The target is the Antitoxin SocA-like Panacea domain-containing protein.

Target sequence: MITALDVANTFLDRAKKEKIDISPMKLQKLIYILYKVYLQENGLKLFENRFEVWQYGPVISSVYQAFKKFRSNRITEFYLNEDGSYNTVRFNNNPRFDRAFELVWEKYKQLDGVYLSQLTHQPGTAWSKADKRGEVYLNDQEIHEEEEYQIAV

Starting binder sequence: MEKVTDRELTEKEALEFGKAFIEEFKGSPQVDKALREWAERAEKRLKENIKLYKEGKLKKPPR

Modelled complex:
């Protein structure tokens, strides 16, 4: 079963290979956007972790706790297992994951966490709806219905 | 290494997350006027909510 931390390591591995900086804030938003795209394309949850309504957008608490030590800086470590190994989602094994991951990476990889956070706050987003109702978690149906973000090039 | 799990945010964690956001937006080359104004309003909202929580006027820590 894929976890949000497996996905986090997968983004960090790609970012290392391409020399792209990912802060803790940016990581959270990339994971959210991937979850949204995967859910919209497949009608399936990518993982069972739930997104919380935080002041600066959707957040998975375990991902926050794993990487909070980096604060506003580039993350320079994977989340490790007890034996010092780390898990990623393997490419060329799950076509649904590969497609969604590549779409999200190519569209969003250059945007920083602040820009991405603002995108999640736009009117009509799942975060905005849940925040207005005072909810703790985002709702998967609202994530499924959320429009694709428009990026200023 | 400690195993992390999903759990509710503590007050300290909420404050530190907000501080990290502030640091990131102040250093961001992608911040135009509109994004800066949005980020400043979000910062003000978080600081006020933390204050209200510490004063007992909010039941749960802000996130």
């Amino acid at each position: 079963m894929i976890t949000a931390l497996d996905v986090a390591n997968t983004f960090l591995d790609r970012a290392k290979k391409e020399k792209i900086d990912i802060s803790p804030m940016k990581l959270q938003k990339l994971i959210y956007i991937l979850y949204k795209v995967y859910l919209q394309e497949n009608g399936l949850k990518l993982f069972e972790n739930r997104f919380e309504v935080w002041q600066y957008g959707p957040v998975i608490s375990s991902v926050y706790q794993a990487f909070k030590k980096f604060r506003s800086n580039r993350i320079t470590e994977f989340y490790l297992n007890e034996d010092g190994s780390y898990n990623t989602v393997r490419f060329n094994n799950n076509p649904r994951f590969d497609r969604a991951f590549e779409l999200v990476w190519e569209k969003y990889k250059q945007l920083d966490g602040v820009y991405l956070s603002q995108l999640t706050h736009q009117p009509g987003t799942a975060w905005s709806k849940a925040d207005k109702r005072g909810e703790v978690y985002l709702n998967d149906q609202e994530i499924h219905e959320e429009e694709e973000y428009q990026i200023a090039v | 290494m400690e195993k992390v799990t999903d759990r509710e945010l503590t007050e300290k964690e909420a404050l530190e997350f907000g501080k990290a956001f502030i640091e990131e937006f102040k250093g961001s080359p992608q911040v135009d006027k509109a994004l800066r104004e949005w980020a400043e309003r979000a910062e003000k909202r978080l600081k006020e909510n933390i204050k209200l929580y510490k004063e007992g006027k909010l039941k749960k820590p802000p996130r």

However plausible they seem, all the structures and binding effects here are computed predictions, not measurements.

What happens to binding when the binder has tyrosine in place of Glu13, tryptophan in place of Phe25 and tyrosine in place of Arg45?

Result: It likely drops sharply. Originally, Glu13 and Arg45 form salt bridges with target Lys68 and Asp131, while Phe25 rests against target Val114. The mutant cannot be placed reliably, and no single substitution can be blamed. The starting design remains the current lead.

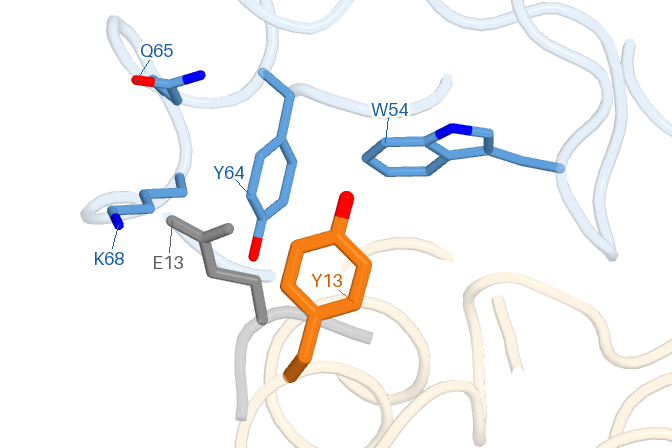
Tyrosine in place of binder Glu13, overlaid near target Tyr64 and Lys68, with the old side chain gray, the new one orange and target residues blue. Here and below, any dashes link polar atoms that lie close in one sampled model; the text counts only contacts that most of the models share.

With lysine in place of Phe21, which word fits the binding: stronger or weaker?

Result: Weaker, by prediction. Phe21, in the binder's first helix, nestles against target Met25, Tyr56 and Val114. The mutant has no dependable bound structure, but a charged side chain probably suits that hydrophobic patch poorly.

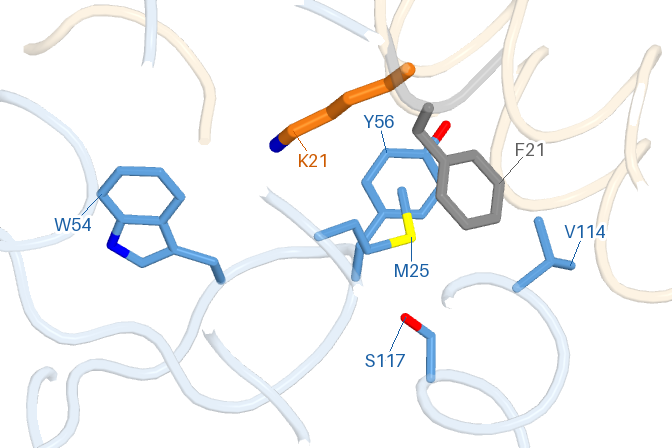
Lysine in place of binder Phe21, with target Met25, Tyr56 and Val114.

Is a mutant with leucines in place of Val4 and Thr5, and methionine in place of Glu24, affinity-enhancing, affinity-reducing or neutral?

Result: Affinity-reducing, as modelled. In the current lead, Val4 touches target Ser62, Gln65, Ala66 and Tyr79, Thr5's backbone bonds to target Gln65, and Glu24 hydrogen-bonds to target Ser23 and Gly113. Methionine is ill suited to replace those polar bonds, though the mutant's uncertain placement leaves the cause open.

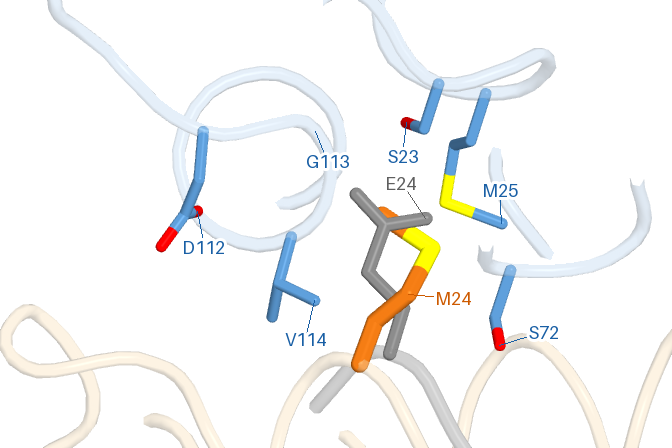
Methionine in place of binder Glu24, with target Ser23, Gly113 and Val114.

Which label suits tyrosine in place of Trp38: beneficial, detrimental or neutral?

Result: Roughly neutral, as computed. From the binder's second helix, either ring lies against target Ser117, Gln118 and His121. Tyrosine adds hydrogen bonds to the serine and histidine, perhaps only making up for its smaller surface. Trp38 stays.

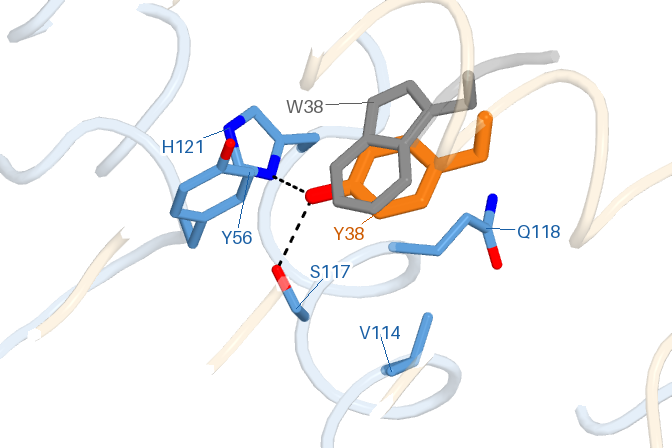
Tyrosine in place of binder Trp38, with target Ser117, Gln118 and His121.

Does tyrosine in place of Phe21 make the binder a weaker or stronger partner?

Result: Weaker, the prediction suggests. Tyrosine adds just a hydroxyl, yet no trustworthy arrangement of the complex emerges. The patch formed by target Met25, Tyr56 and Val114 may lack the room, or a hydrogen-bonding partner, for that group.

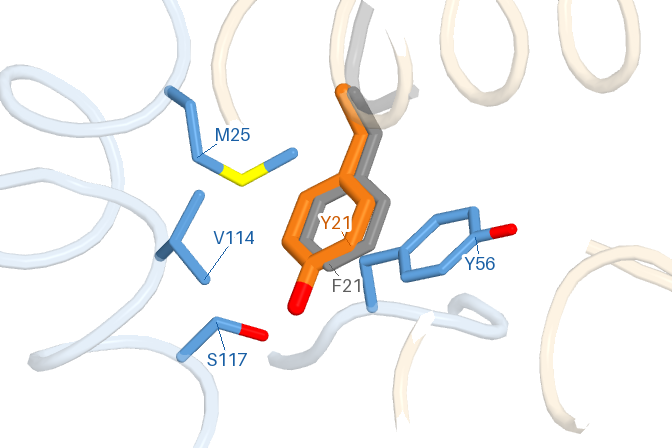
Tyrosine in place of binder Phe21, with target Met25, Tyr56 and Val114.

What happens to binding with isoleucine in place of Glu11 and proline in place of Arg45?

Result: It likely goes up, and this mutant becomes the current lead. Neither new residue steadily touches the target. The salt bridges to target Asp131 and Lys68 vanish, while binder Glu8 meets target Val136 and binder Arg7 no longer sits near the like charge of target Lys68. Less repulsion may help, but the contacts offer no clear explanation.

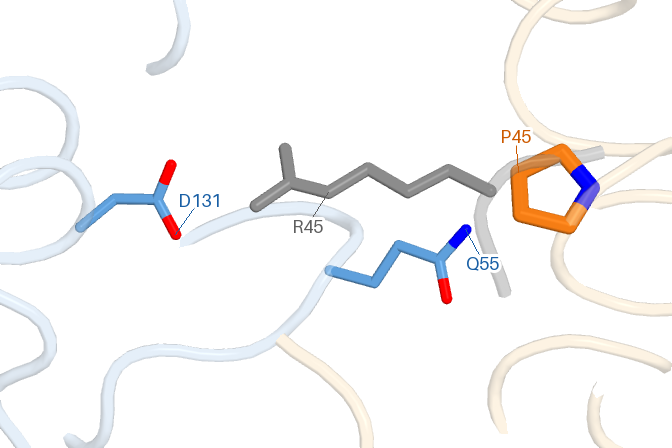
Proline in place of binder Arg45, with target Gln55 and Asp131.

Stronger or weaker: which describes binding with phenylalanine in place of Glu2, lysine in place of Glu24 and threonine in place of Leu35?

Result: Much weaker, by prediction, with no reliable placement. Glu2 only grazes the target, but Glu24 hydrogen-bonds to target Ser23 and Gly113, and Leu35 leans on target Val114 and Gln118. Reversing a charge and shrinking a hydrophobic side chain could both contribute.

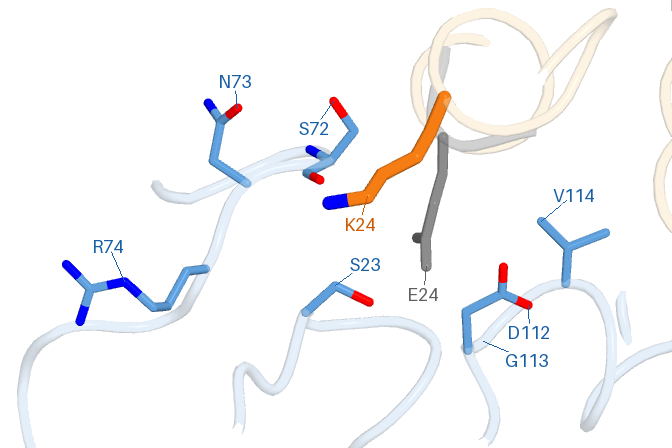
Lysine in place of binder Glu24, overlaid near target Ser23, Gly113 and Val114.

How would you classify phenylalanine in place of Leu35: affinity-enhancing, affinity-reducing or neutral?

Result: Affinity-enhancing, as modelled. From the second helix, leucine reaches target Val114 and Gln118; phenylalanine keeps both and adds Ser117 and His121. The broad ring seems to cover this target helix more fully, although contacts also shift elsewhere. Phe35 joins the current lead.

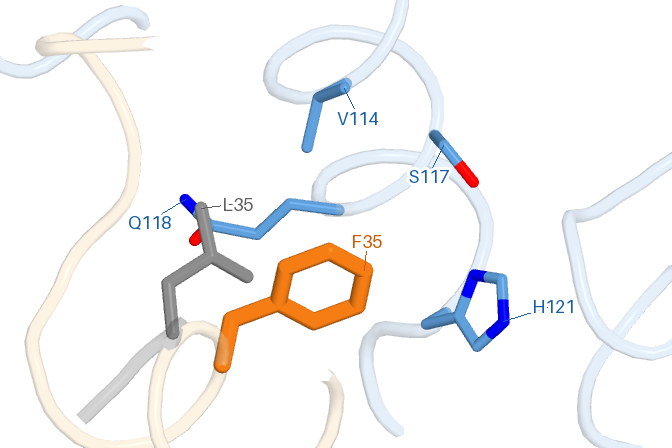
Phenylalanine in place of binder Leu35, overlaid near target Val114, Ser117, Gln118 and His121.

Beneficial, detrimental or neutral: which is arginine in place of Pro61?

Result: Detrimental, as computed. Proline, in the binder's tail, has no steady partner, whereas arginine forms a salt bridge with target Glu52, bonds to the backbone of target Val53 and touches target Trp54. Elsewhere, binder Arg7 loses a hydrogen bond to target Gln65, and binder Glu16 its salt bridge with target Arg71. Those losses, or a floppier tail, may outweigh the gains.

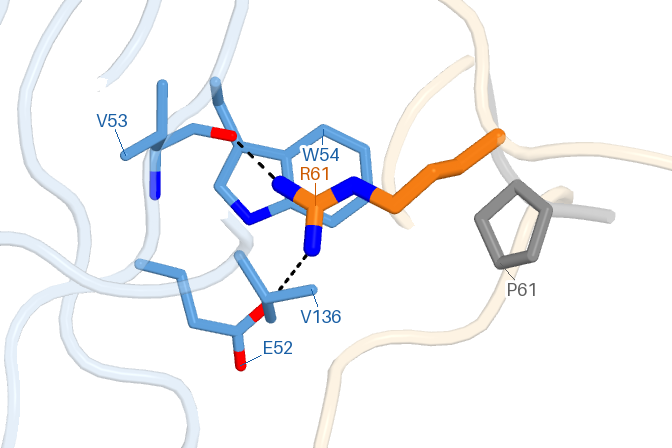
Arginine in place of binder Pro61, with target Glu52, Val53 and Trp54.

Is the binder a weaker or stronger partner with histidine in place of Leu9 and leucines in place of Glu16 and Asp32?

Result: Far weaker, it appears from the prediction. In the current lead, Leu9 sits against target Trp54, Ser61 and Tyr64, Glu16 pairs with target Arg71, and Asp32's backbone bonds to target Gln118. Both hydrophobic packing and charge pairing may suffer, but the mutant's structure is too uncertain to tell.

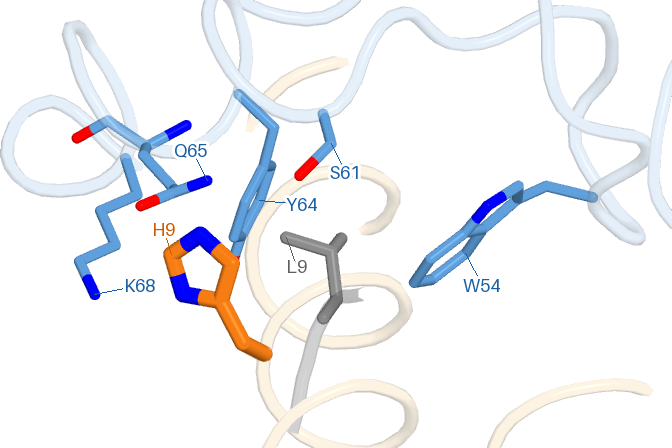
Histidine in place of binder Leu9, overlaid near target Trp54, Ser61 and Tyr64.

What happens to binding with tyrosine in place of Asp6?

Result: It likely falls steeply. Asp6, in the binder's opening loop, hydrogen-bonds to target Asn49 and to both the side chain and backbone of target Ser62. A bulky ring probably cannot reproduce this compact network, and the mutant finds no convincing position on the target.

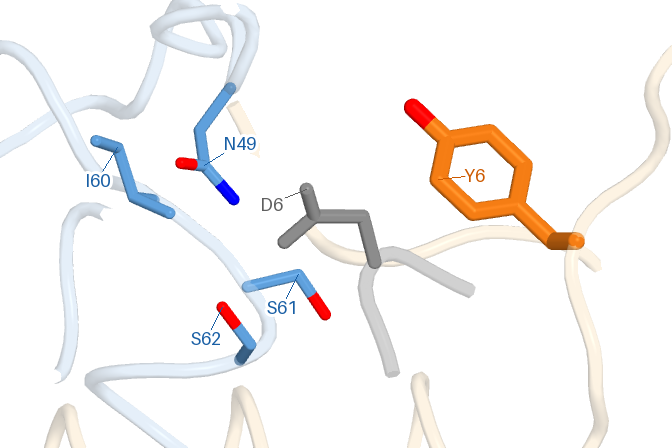
Tyrosine in place of binder Asp6, overlaid near target Asn49 and Ser62.

With tyrosine in place of Phe17, alanine in place of Val31 and glutamate in place of Pro45, which word would you pick: stronger or weaker?

Result: Stronger, by prediction, and all three enter the current lead. Tyr17 keeps the old ring's contacts with target Met25, Tyr56, Val59 and Tyr64 and adds Trp54. Ala31 largely withdraws from target Val114, and Glu45 just brushes target Gln55. Binder Leu9 and Asp32 gain hydrogen bonds to target Glu52 and Gln118, respectively. Fuller aromatic packing may help, but the credit belongs to the set.

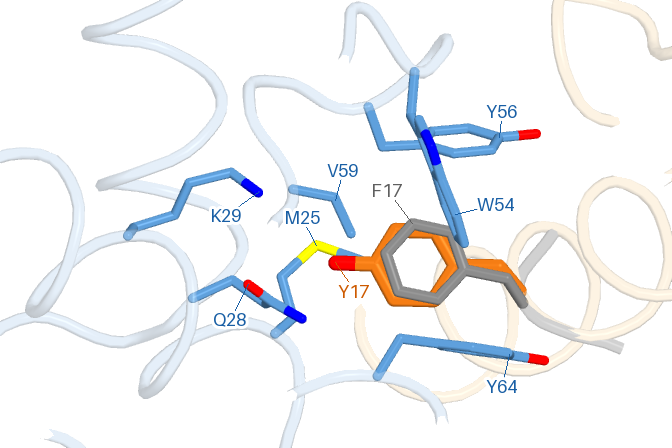
Tyrosine in place of binder Phe17, with target Met25, Trp54, Tyr56, Val59 and Tyr64.

Is the combination of tyrosine in place of Lys19, valine in place of Phe21 and asparagine in place of Arg63 affinity-enhancing, affinity-reducing or neutral?

Result: Strongly affinity-reducing, as modelled. Position 19 has no steady contact either way. Val21 still touches target Met25 and Tyr56, though with a smaller side chain, while Asn63 gives up arginine's bond to the backbone of target Val53 and its contact with target Val136. A thinner hydrophobic center and a looser tail are both plausible causes.

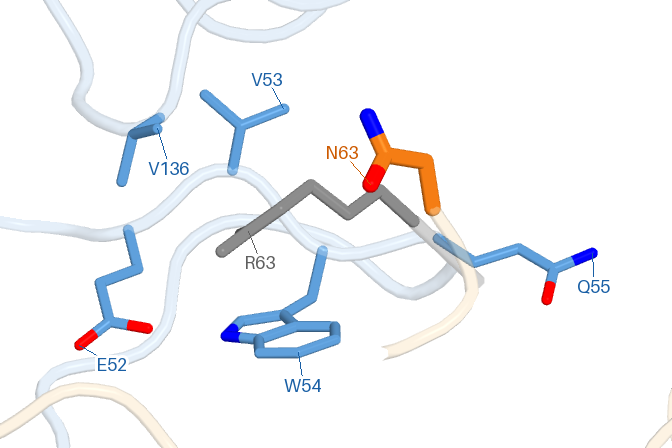
Asparagine in place of binder Arg63, with target Val53, Gln55 and Val136.

Which label fits arginine in place of Gln30: beneficial, detrimental or neutral?

Result: Detrimental, as computed. Gln30, in the loop between the binder's helices, hydrogen-bonds to the backbone of target Gln110 and Asp112. Arginine lies against target Leu111 and Tyr115 but makes neither bond, suggesting that the shorter amide better fits this stretch of backbone.

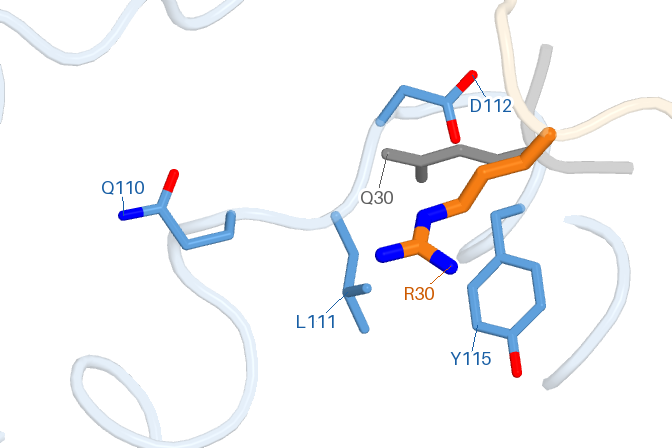
Arginine in place of binder Gln30, with target Gln110, Leu111, Asp112 and Tyr115.

Do serine in place of Thr5 and tryptophans in place of Glu16 and Gly18 make a weaker or stronger partner?

Result: Much weaker, the model suggests. Trp16 finds new contacts with target Lys68, Lys69 and Arg71, while Trp18, like glycine, only skims target Tyr56. However, Ser5 lacks the backbone bond to target Gln65, and binder Val4 leaves target Ser62, Gln65 and Tyr79. The added packing apparently cannot offset a loosened opening loop.

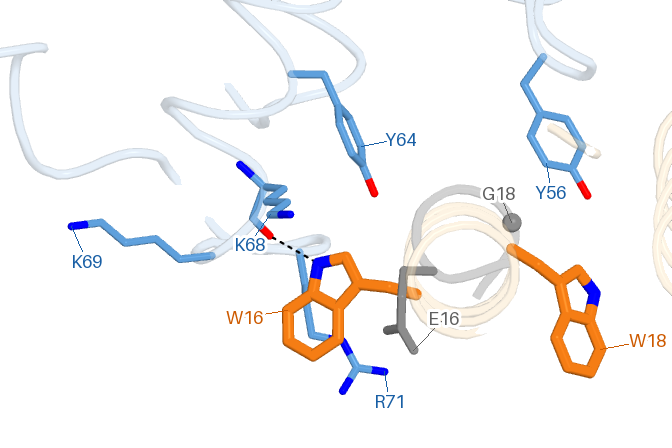
Tryptophans in place of binder Glu16 and Gly18, with target Tyr56, Lys68, Lys69 and Arg71.

What happens to binding with tyrosine in place of Asp32?

Result: It likely goes down. Asp32 hydrogen-bonds to target Gln118 through both backbone and side chain, while tyrosine holds no steady contact. Nearby, binder Gln30 loses its bond to target Asp112, so aspartate may also help position the connecting loop.

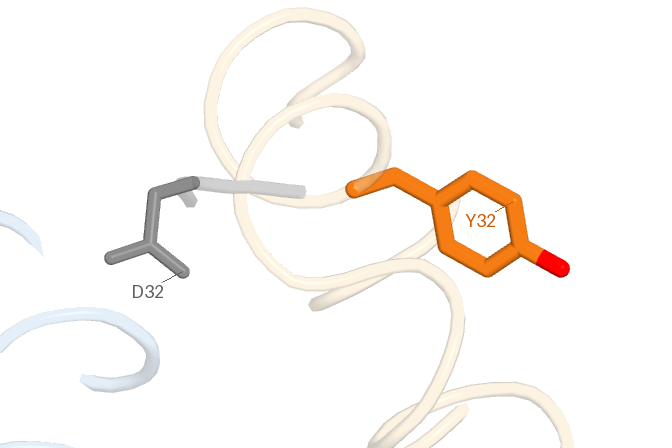
Tyrosine in place of binder Asp32, overlaid, with no target residue close enough to draw.

How would you classify a mutant with alanine in place of Lys3, glycine in place of Glu45 and proline in place of Arg63: affinity-enhancing, affinity-reducing or neutral?

Result: Sharply affinity-reducing, by prediction. Ala3 picks up target Tyr137, and Gly45 gives up only a faint contact. Pro63 loses arginine's hold on target Val53 and Val136, and binder Val4 again loses its packing. Weakening both ends of the chain may explain the drop.

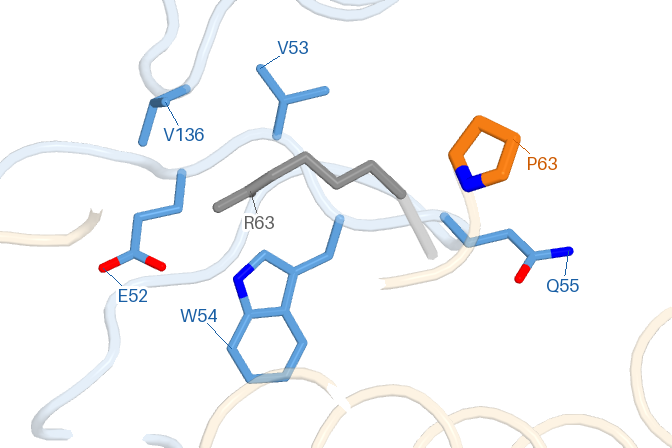
Proline in place of binder Arg63, with target Val53, Gln55 and Val136.

Taken together, are alanine in place of Arg7, methionine in place of Glu23 and phenylalanine in place of Ser28 beneficial, detrimental or neutral?

Result: Detrimental, as modelled. Each position loses polar contacts: Arg7's backbone bond to target Ser61, Glu23's links to target Arg71 and Ser72, and Ser28's bond to target Asp112. Phe28 settles against target Asp112, Val114 and Tyr115, but the binder shifts and its Val4 comes loose. The trade for hydrophobic contact seems a poor one.

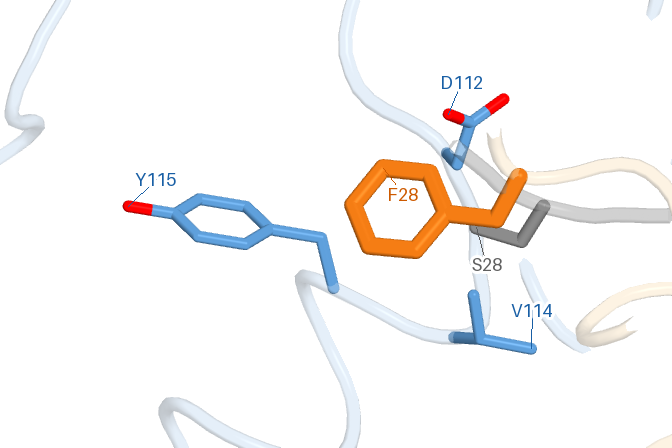
Phenylalanine in place of binder Ser28, with target Asp112, Val114 and Tyr115.

Is the mutant with valine in place of Glu13 and tryptophan in place of Phe21 a weaker or stronger partner?

Result: Far weaker, as computed. Local contacts do not explain it: Val13 keeps target Tyr64 and adds Trp54, while Trp21 keeps target Met25 and Tyr56 and adds Val114 and a hydrogen bond to Ser117. Binder Val4 loses its packing, however, so the larger ring might alter how the binder sits.

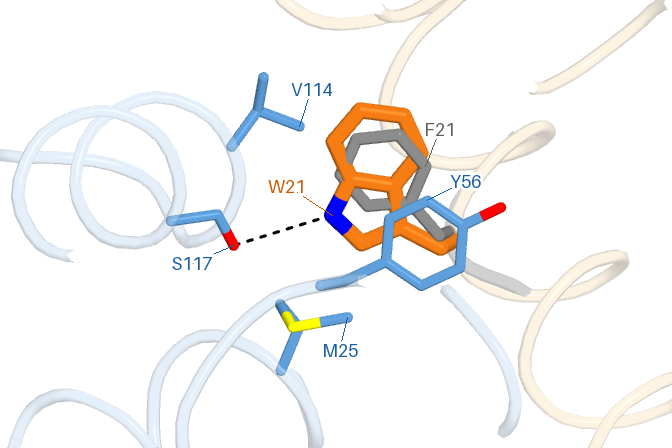
Tryptophan in place of binder Phe21, with target Met25, Tyr56, Val114 and Ser117.

The best design overall differs from the start by Ile11, Tyr17, Ala31, Phe35 and Glu45. It is predicted to bind far better, with a confidently modelled interface.

Final binder sequence: MEKVTDRELTIKEALEYGKAFIEEFKGSPQADKAFREWAERAEKELKENIKLYKEGKLKKPPR

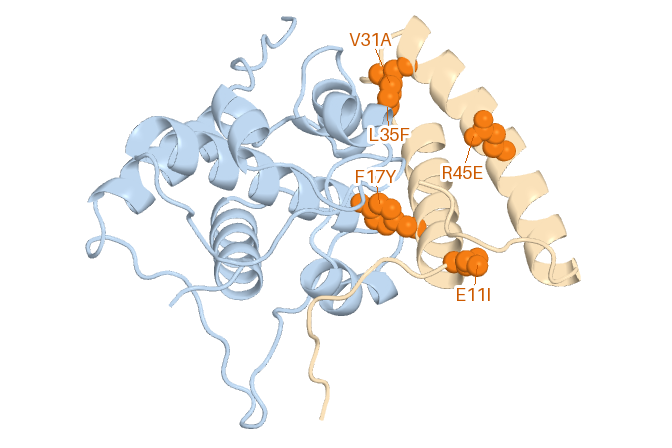
The final complex, with the target pale blue, the binder pale orange and side chains that differ from the start as orange spheres.

What, then, does this target want from a binder? The predictions favor an aromatic center: Tyr17 against target Met25, Trp54, Tyr56, Val59 and Tyr64, Phe21 beside it, and Phe35 along the target helix from Val114 to His121. Phe35 is the only gain traced to a single substitution. Binder position 38 accepts tryptophan or tyrosine, whereas every mutant that replaces Phe21 fares worse.

Around that center, the predictions favor well-fitted polar side chains: Asp6 for target Asn49 and Ser62, Gln30 for the target backbone at Gln110 and Asp112, and Asp32 for target Gln118. Less directly, combined substitutions support keeping the binder's hydrophobic Val4 and Leu9, acidic Glu23 and Glu24, and terminal Arg63. Salt bridges to target Lys68 and Asp131 appear dispensable.

The predictions disfavor charge or added polarity at binder position 21, bulky replacements for hydrogen-bonding loop residues, and new local contacts that come at the expense of the opening loop's hold on the target.